# Mutations in a minibinder against a bacterial polymerase beta nucleotidyltransferase domain-containing protein

Target, polymerase beta nucleotidyltransferase domain-containing protein: MAVAVDTLLARRDEARRARRIALYAETRRRLREALAELVPGHRIWVFGSLTTPGRFNDRSDVDLALAEESQSISLGRLASELTERIGRPVDVVLLDRCRLRDRILRDGEQWTC

Starting minibinder: MTLLFDRTVPRQDVPGRTTRFTLEADDDDEVVVYVFVFFYDDFTRVSVFVRGEKRFGAYYPPTDLRVRVEYDVETDRLAVEVRVL

All structures and binding effects here are computed predictions, and none has been measured.

## Trial 1: T18L/S47K

T18L/S47K is predicted to impair binding severely. In the starting design, T18 only grazes target P89, while S47 hydrogen-bonds to target E84. Lysine could in principle pair with that glutamate, but the variant yields no reliable model of the complex, leaving the cause unresolved. The starting sequence remains the working design.

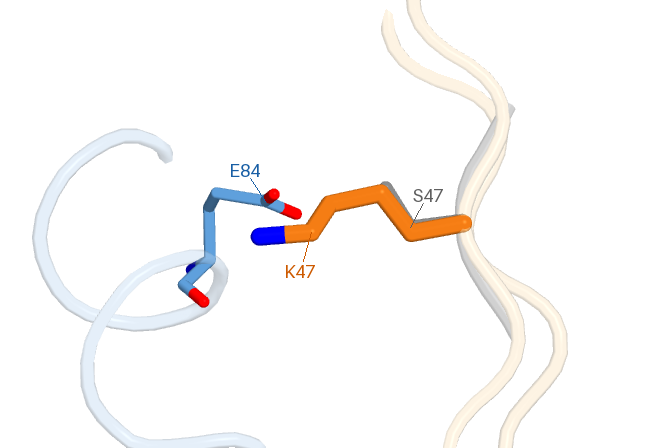
S47K near target E84, with the variant laid onto the earlier design's pose (old side chain gray, new orange, target residues blue). The close-ups each come from a single predicted structure, whose polar contacts are dashed; only those that persist from model to model count as bonds in the text.

## Trial 2: Y34R/E53R

When introduced into this binder, Y34R/E53R weakens predicted binding. Like the tyrosine on strand 3, R34 packs against target R88 and P89. It adds a hydrogen bond to the target's D58 backbone but brings positive charge close to R88. On strand 5, E53R removes a salt bridge to target R30. Both charges plausibly suit this arginine-rich surface poorly, and neither is kept.

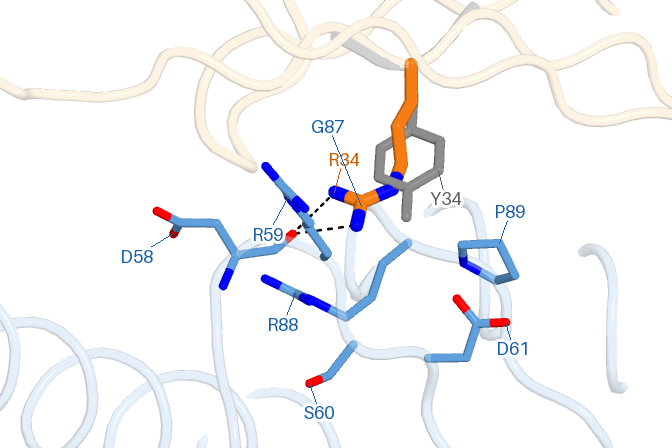
Y34R with target D58, R59, R88 and P89.

## Trial 3: T18D/V32A

The computed effect of T18D/V32A on binding is unfavorable. Binder residue 18 still just brushes target P89, and the smaller A32 still rests against target D58. Binder T22 and F49 even gain packing on target R59 and E84, respectively. The contacts do not explain the decline, and the pair is dropped.

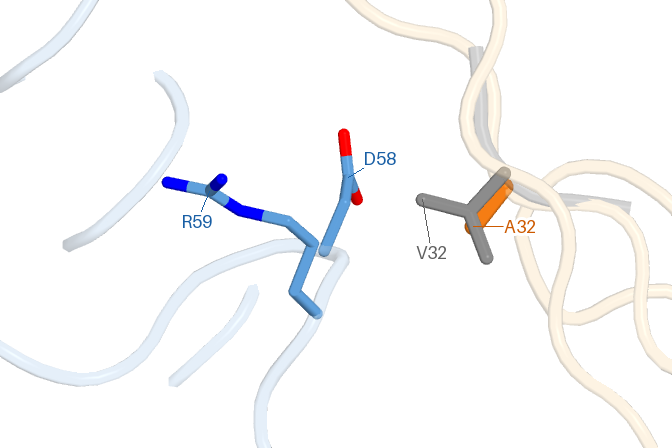
V32A beside target D58 and R59.

## Trial 4: F5V/L23Y

F5V/L23Y renders the binder more potent in the prediction. Neither position, on strands 1 and 2, makes steady target contact before or after, so any influence is presumably indirect. Binder R20 gains a salt bridge to target D61, F36 packs on target P89, and Y40 shifts its hydrogen bond from target E81 to S80. Backbone hydrogen bonds to target R16 and R77 are lost. Both mutations enter the working design.

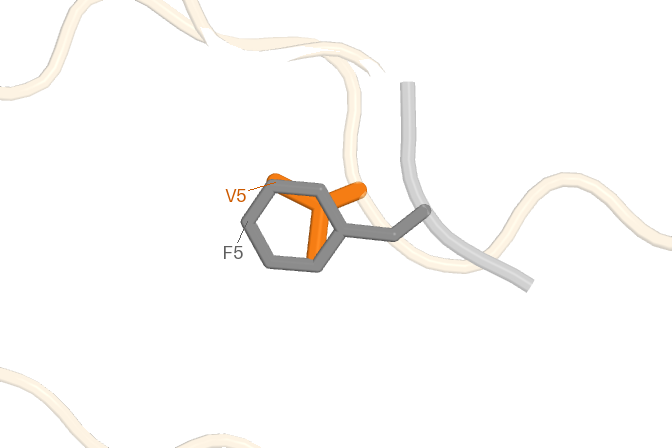
F5V, with no target residue close enough to be drawn.

## Trial 5: Y34F/Y40F/F43Y/F49M

Y34F/Y40F/F43Y/F49M is expected to impair binding. Binder F34 preserves the packing on target R88 and P89, as M49 does on target E84 and G87. F40 still lies against target R77 but, lacking a hydroxyl, loses the hydrogen bond to S80. Y43 gains one to target R77. The lost bond may matter, but its share cannot be separated, and all four mutations are set aside.

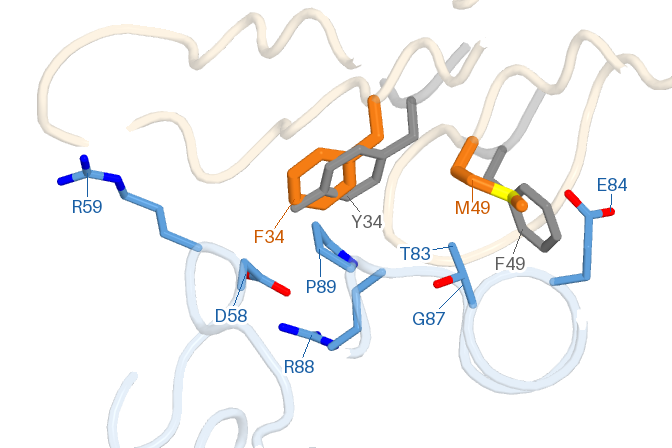
Y34F and F49M with target E84, G87, R88 and P89.

## Trial 6: E30P/V31E/V32D/Y34R

Introducing E30P/V31E/V32D/Y34R greatly reduces modelled binding. In the working design, E30 forms a salt bridge with target R59, V31 has no steady contact, V32 packs on target D58, and Y34 covers target R88 and P89. No dependable pose emerges for the variant. Proline cannot keep the salt bridge, and D32 and R34 might each face a like charge. The variant is discarded.

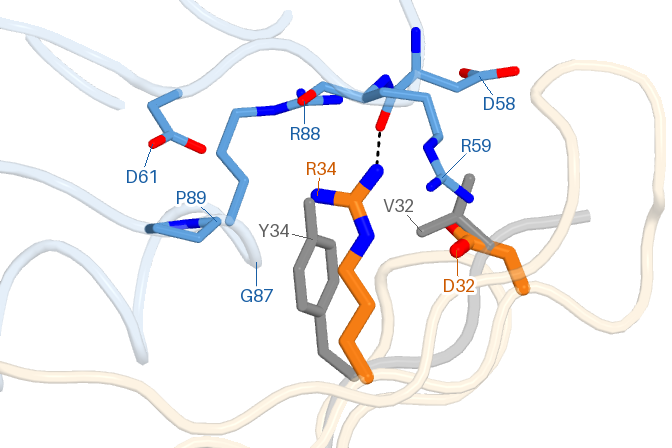
Y34R and V32D near target D58, R59, R88 and P89.

## Trial 7: E30I/Y34S

For E30I/Y34S, the predicted effect on binding is unfavorable. Binder I30 packs on target R59 in place of the salt bridge, and the short S34 loses the tyrosine's contacts with target R88 and P89. Binder D28 also loses its salt bridge to target R12. These losses probably outweigh relief of the repulsion between binder E30 and target D58. The working design is unchanged.

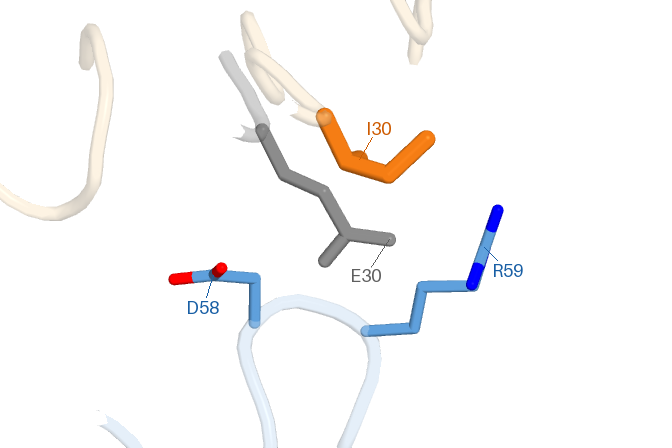
E30I beside target D58 and R59.

## Trial 8: Y34W/F38A

Y34W/F38A makes the binder far more potent, as modelled. The larger W34 ring keeps target R88 and P89 and also reaches R59 and G87. A38 gives up phenylalanine's packing on target S80, T83 and E84, retaining only a faint touch on S80.

Binder D28 loses salt bridges to target R12 and R16, while the D28 and D29 backbones gain hydrogen bonds to target R59. Tryptophan's broad face suits arginine and proline side chains and may underlie the gain, although it is not tested alone. Both mutations are carried forward.

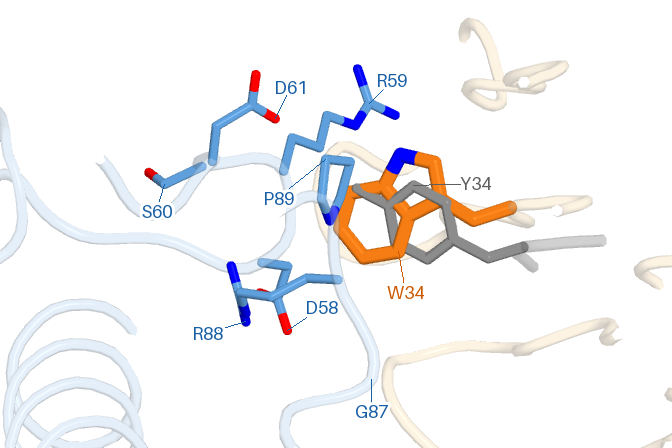
Y34W with target R59, G87, R88 and P89.

## Trial 9: D28R/F36W

D28R/F36W is computed to impair binding sharply. The loop residue D28 bonds to target R59 through its backbone, whereas R28 merely skims target A15, R16 and R19. Binder A25 and D29 lose their bonds to R59 too. On strand 3, W36 keeps target T83 but loses R88 and P89. Added positive charge and a poorly fitting ring may both contribute. Neither is retained.

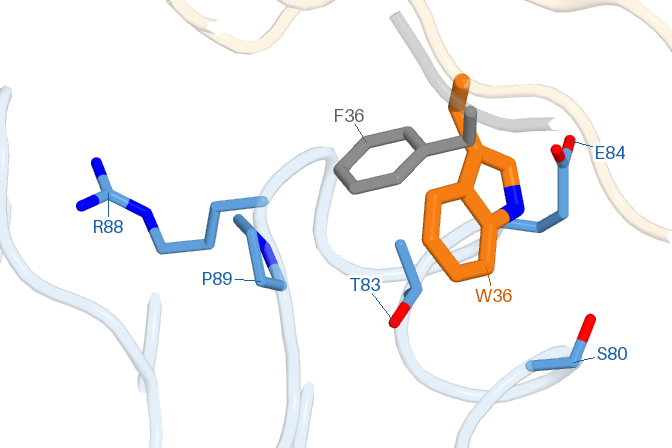
F36W near target T83, R88 and P89.

## Trial 10: F36L/Y40L

With F36L/Y40L introduced, predicted binding falls steeply. Binder L36 scarcely reaches target T83 and P89 and no longer packs on R88. L40 keeps target R77 but cannot make the tyrosine's hydrogen bonds to S80 and E81. Leucine seems to cover too little of this surface, and the working design keeps both rings.

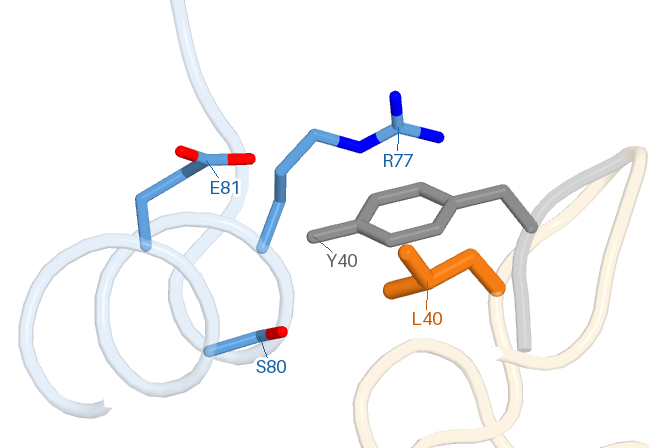
Y40L beside target R77, S80 and E81.

## Trial 11: R45Y/G52E

The modelled effect of R45Y/G52E is strongly unfavorable. Binder R45, on strand 4, forms salt bridges with target E81 and E84 and a hydrogen bond with S80. G52 sits in a loop, lightly touching target R30 and G87. The variant cannot be placed with confidence. Tyrosine removes the charge facing the acidic patch, and glutamate may strain the loop. Both are rejected.

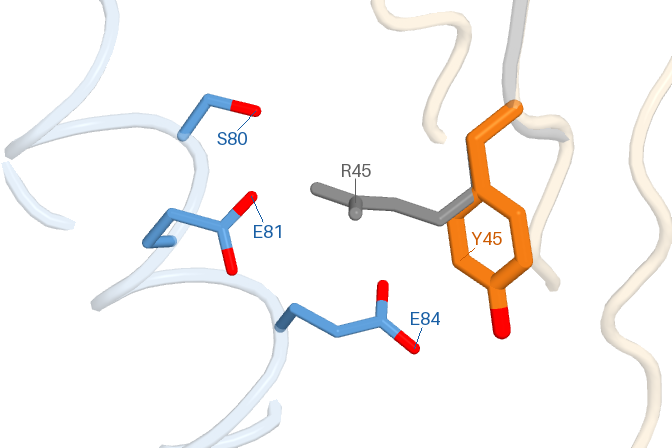
R45Y near target S80, E81 and E84, with the variant laid onto the earlier design's pose.

## Trial 12: A25R/W34V/F36W/A38G

A25R/W34V/F36W/A38G leaves the binder much less potent in the prediction. It alters A25, whose backbone bonds to target R59, both rings that cover target R88 and P89, and A38, which grazes target S80. No trustworthy complex results. Lost aromatic surface at 34 and a more flexible strand at 38 are possible causes. The set is not adopted.

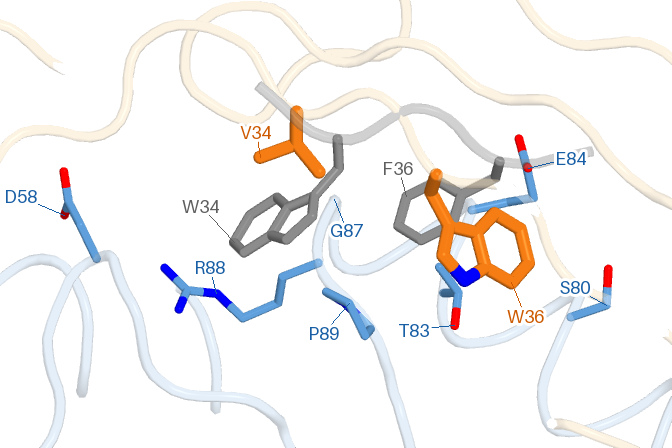
F36W and W34V near target T83, G87, R88 and P89.

## Trial 13: E24T/F49Y

E24T/F49Y is predicted to impair binding markedly. Binder T24, on strand 2, still packs on target R59 but loses the salt bridge, and the backbone bonds from binder A25 and D28 to R59 disappear. Y49 keeps its packing and adds hydrogen bonds to target E84. The loosened hold on R59 plausibly outweighs that addition, and the pair is dropped.

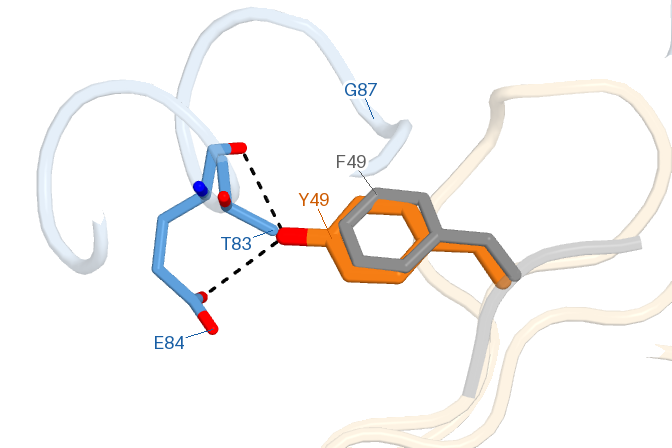
F49Y with target T83, E84 and G87.

## Trial 14: E24R/D29G/F36I/A38G

In this binder, E24R/D29G/F36I/A38G greatly weakens computed binding. R24 sets a like charge against target R59, replacing a salt bridge, and G29 loses its backbone bond to the same arginine. I36 keeps target T83 and P89 but not R88, while G38 has no steady contact. Disruption around R59 again may contribute. None is kept.

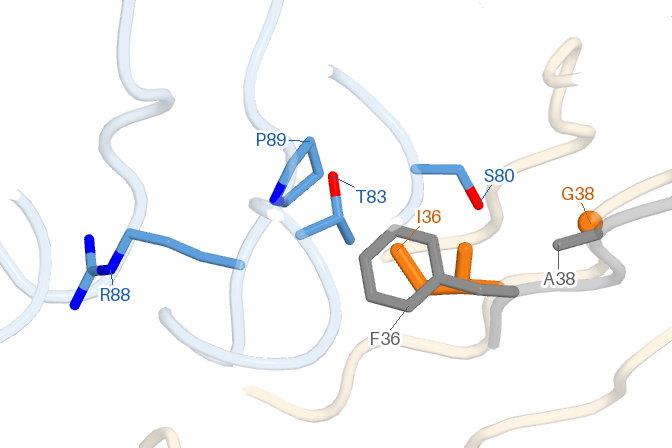
F36I and A38G near target S80, T83, R88 and P89.

## Trial 15: T8V/P15D/A38F/Y40W

The predicted effect of T8V/P15D/A38F/Y40W is favorable. Binder residue 8 makes no steady contact in either form. In a loop, D15 adds a salt bridge to target R77, which proline only packed against. Restoring F38 recovers packing on target S80, T83 and E84. W40 spreads across target R77, S80, E81 and E84, still hydrogen-bonding to S80. Charge pairing and broader coverage of this helix could both help, and all four mutations join the working design.

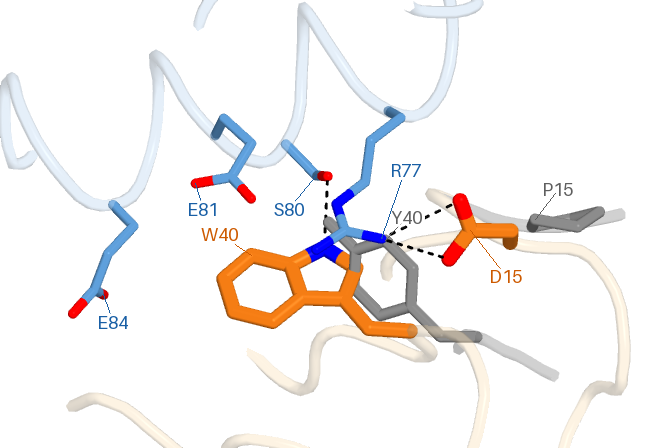
Y40W and P15D with target R77, S80, E81 and E84.

## Trial 16: E24D/D28G/F36Y/F38L

E24D/D28G/F36Y/F38L is expected to make the binder far less potent. E24 and D28 hold target R59, F36 packs on target T83, R88 and P89, and F38 lies along the adjoining helix. Although three of the substitutions are conservative, no convincing pose is obtained, so the cause stays open. The working design stands.

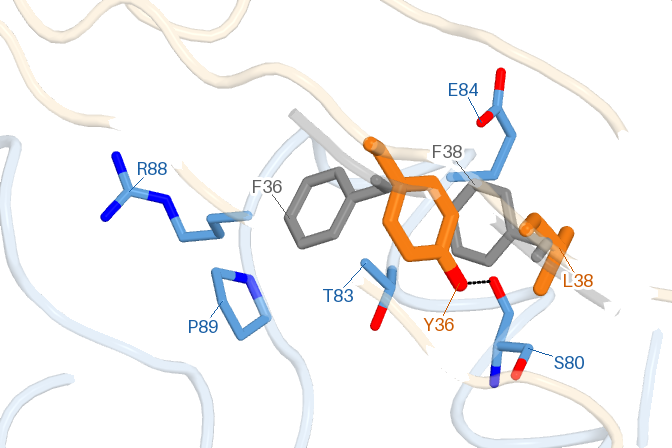
F36Y and F38L near target S80, T83, E84, R88 and P89.

## Trial 17: A25Y/V31D

A25Y/V31D impairs binding in the model. Both original loop residues hydrogen-bond to target R59 through their backbones. Y25 hardly meets R59, D31 makes no steady contact, and binder D28 and D29 lose their backbone bonds to it as well. The new side chains may reshape the loop, and they are not kept.

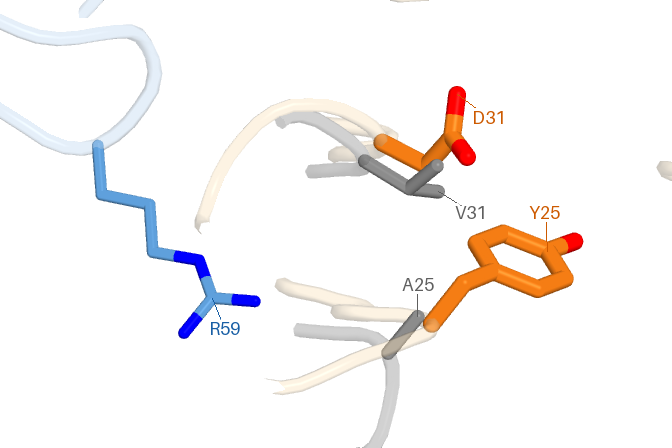
A25Y and V31D near target R59.

## The final design

The best design comes from trial 15 and carries F5V/T8V/P15D/L23Y/Y34W/Y40W. It is predicted to bind far better than the start, with a confidently modelled interface.

Final sequence: MTLLVDRVVPRQDVDGRTTRFTYEADDDDEVVVWVFVFFWDDFTRVSVFVRGEKRFGAYYPPTDLRVRVEYDVETDRLAVEVRVL

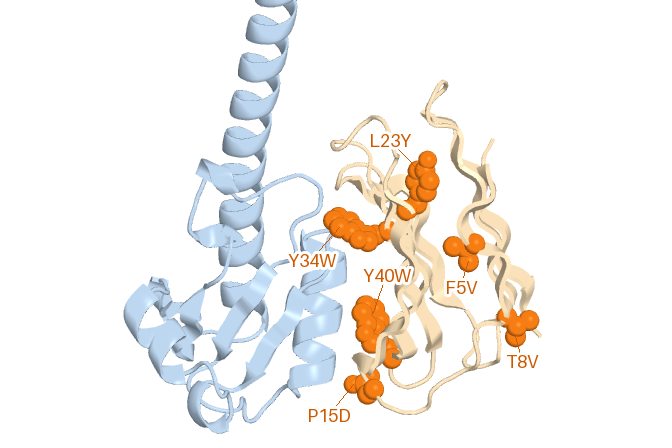
The final complex, with the target pale blue, the binder pale orange and side chains that differ from the start as orange spheres.

## What the predictions favor

Because every trial combines mutations, these preferences are inferences. The predictions favor a row of aromatics on binder strand 3: W34 over target R59 and G87 to P89, F36 on T83, R88 and P89, and W40 along the R77 to E84 helix. Every variant replacing F36 fares much worse. F38 adds packing, although alanine there is compatible with a large predicted gain.

Target R59 is best served by binder E24 and the backbones of A25, D28, D29 and V31. Elsewhere, the favored design matches charges: binder D15, D29 and E53 pair with target R77, R16 and R30, respectively, while binder R45 and K54 pair with target E84, assisted by S47 and F49.

The predictions argue against arginine at binder positions 24, 25, 28, 34 and 53, small or aliphatic replacements at 34, 36 and 40, loss of the charge at 45, and changes that pull the binder's loop away from target R59.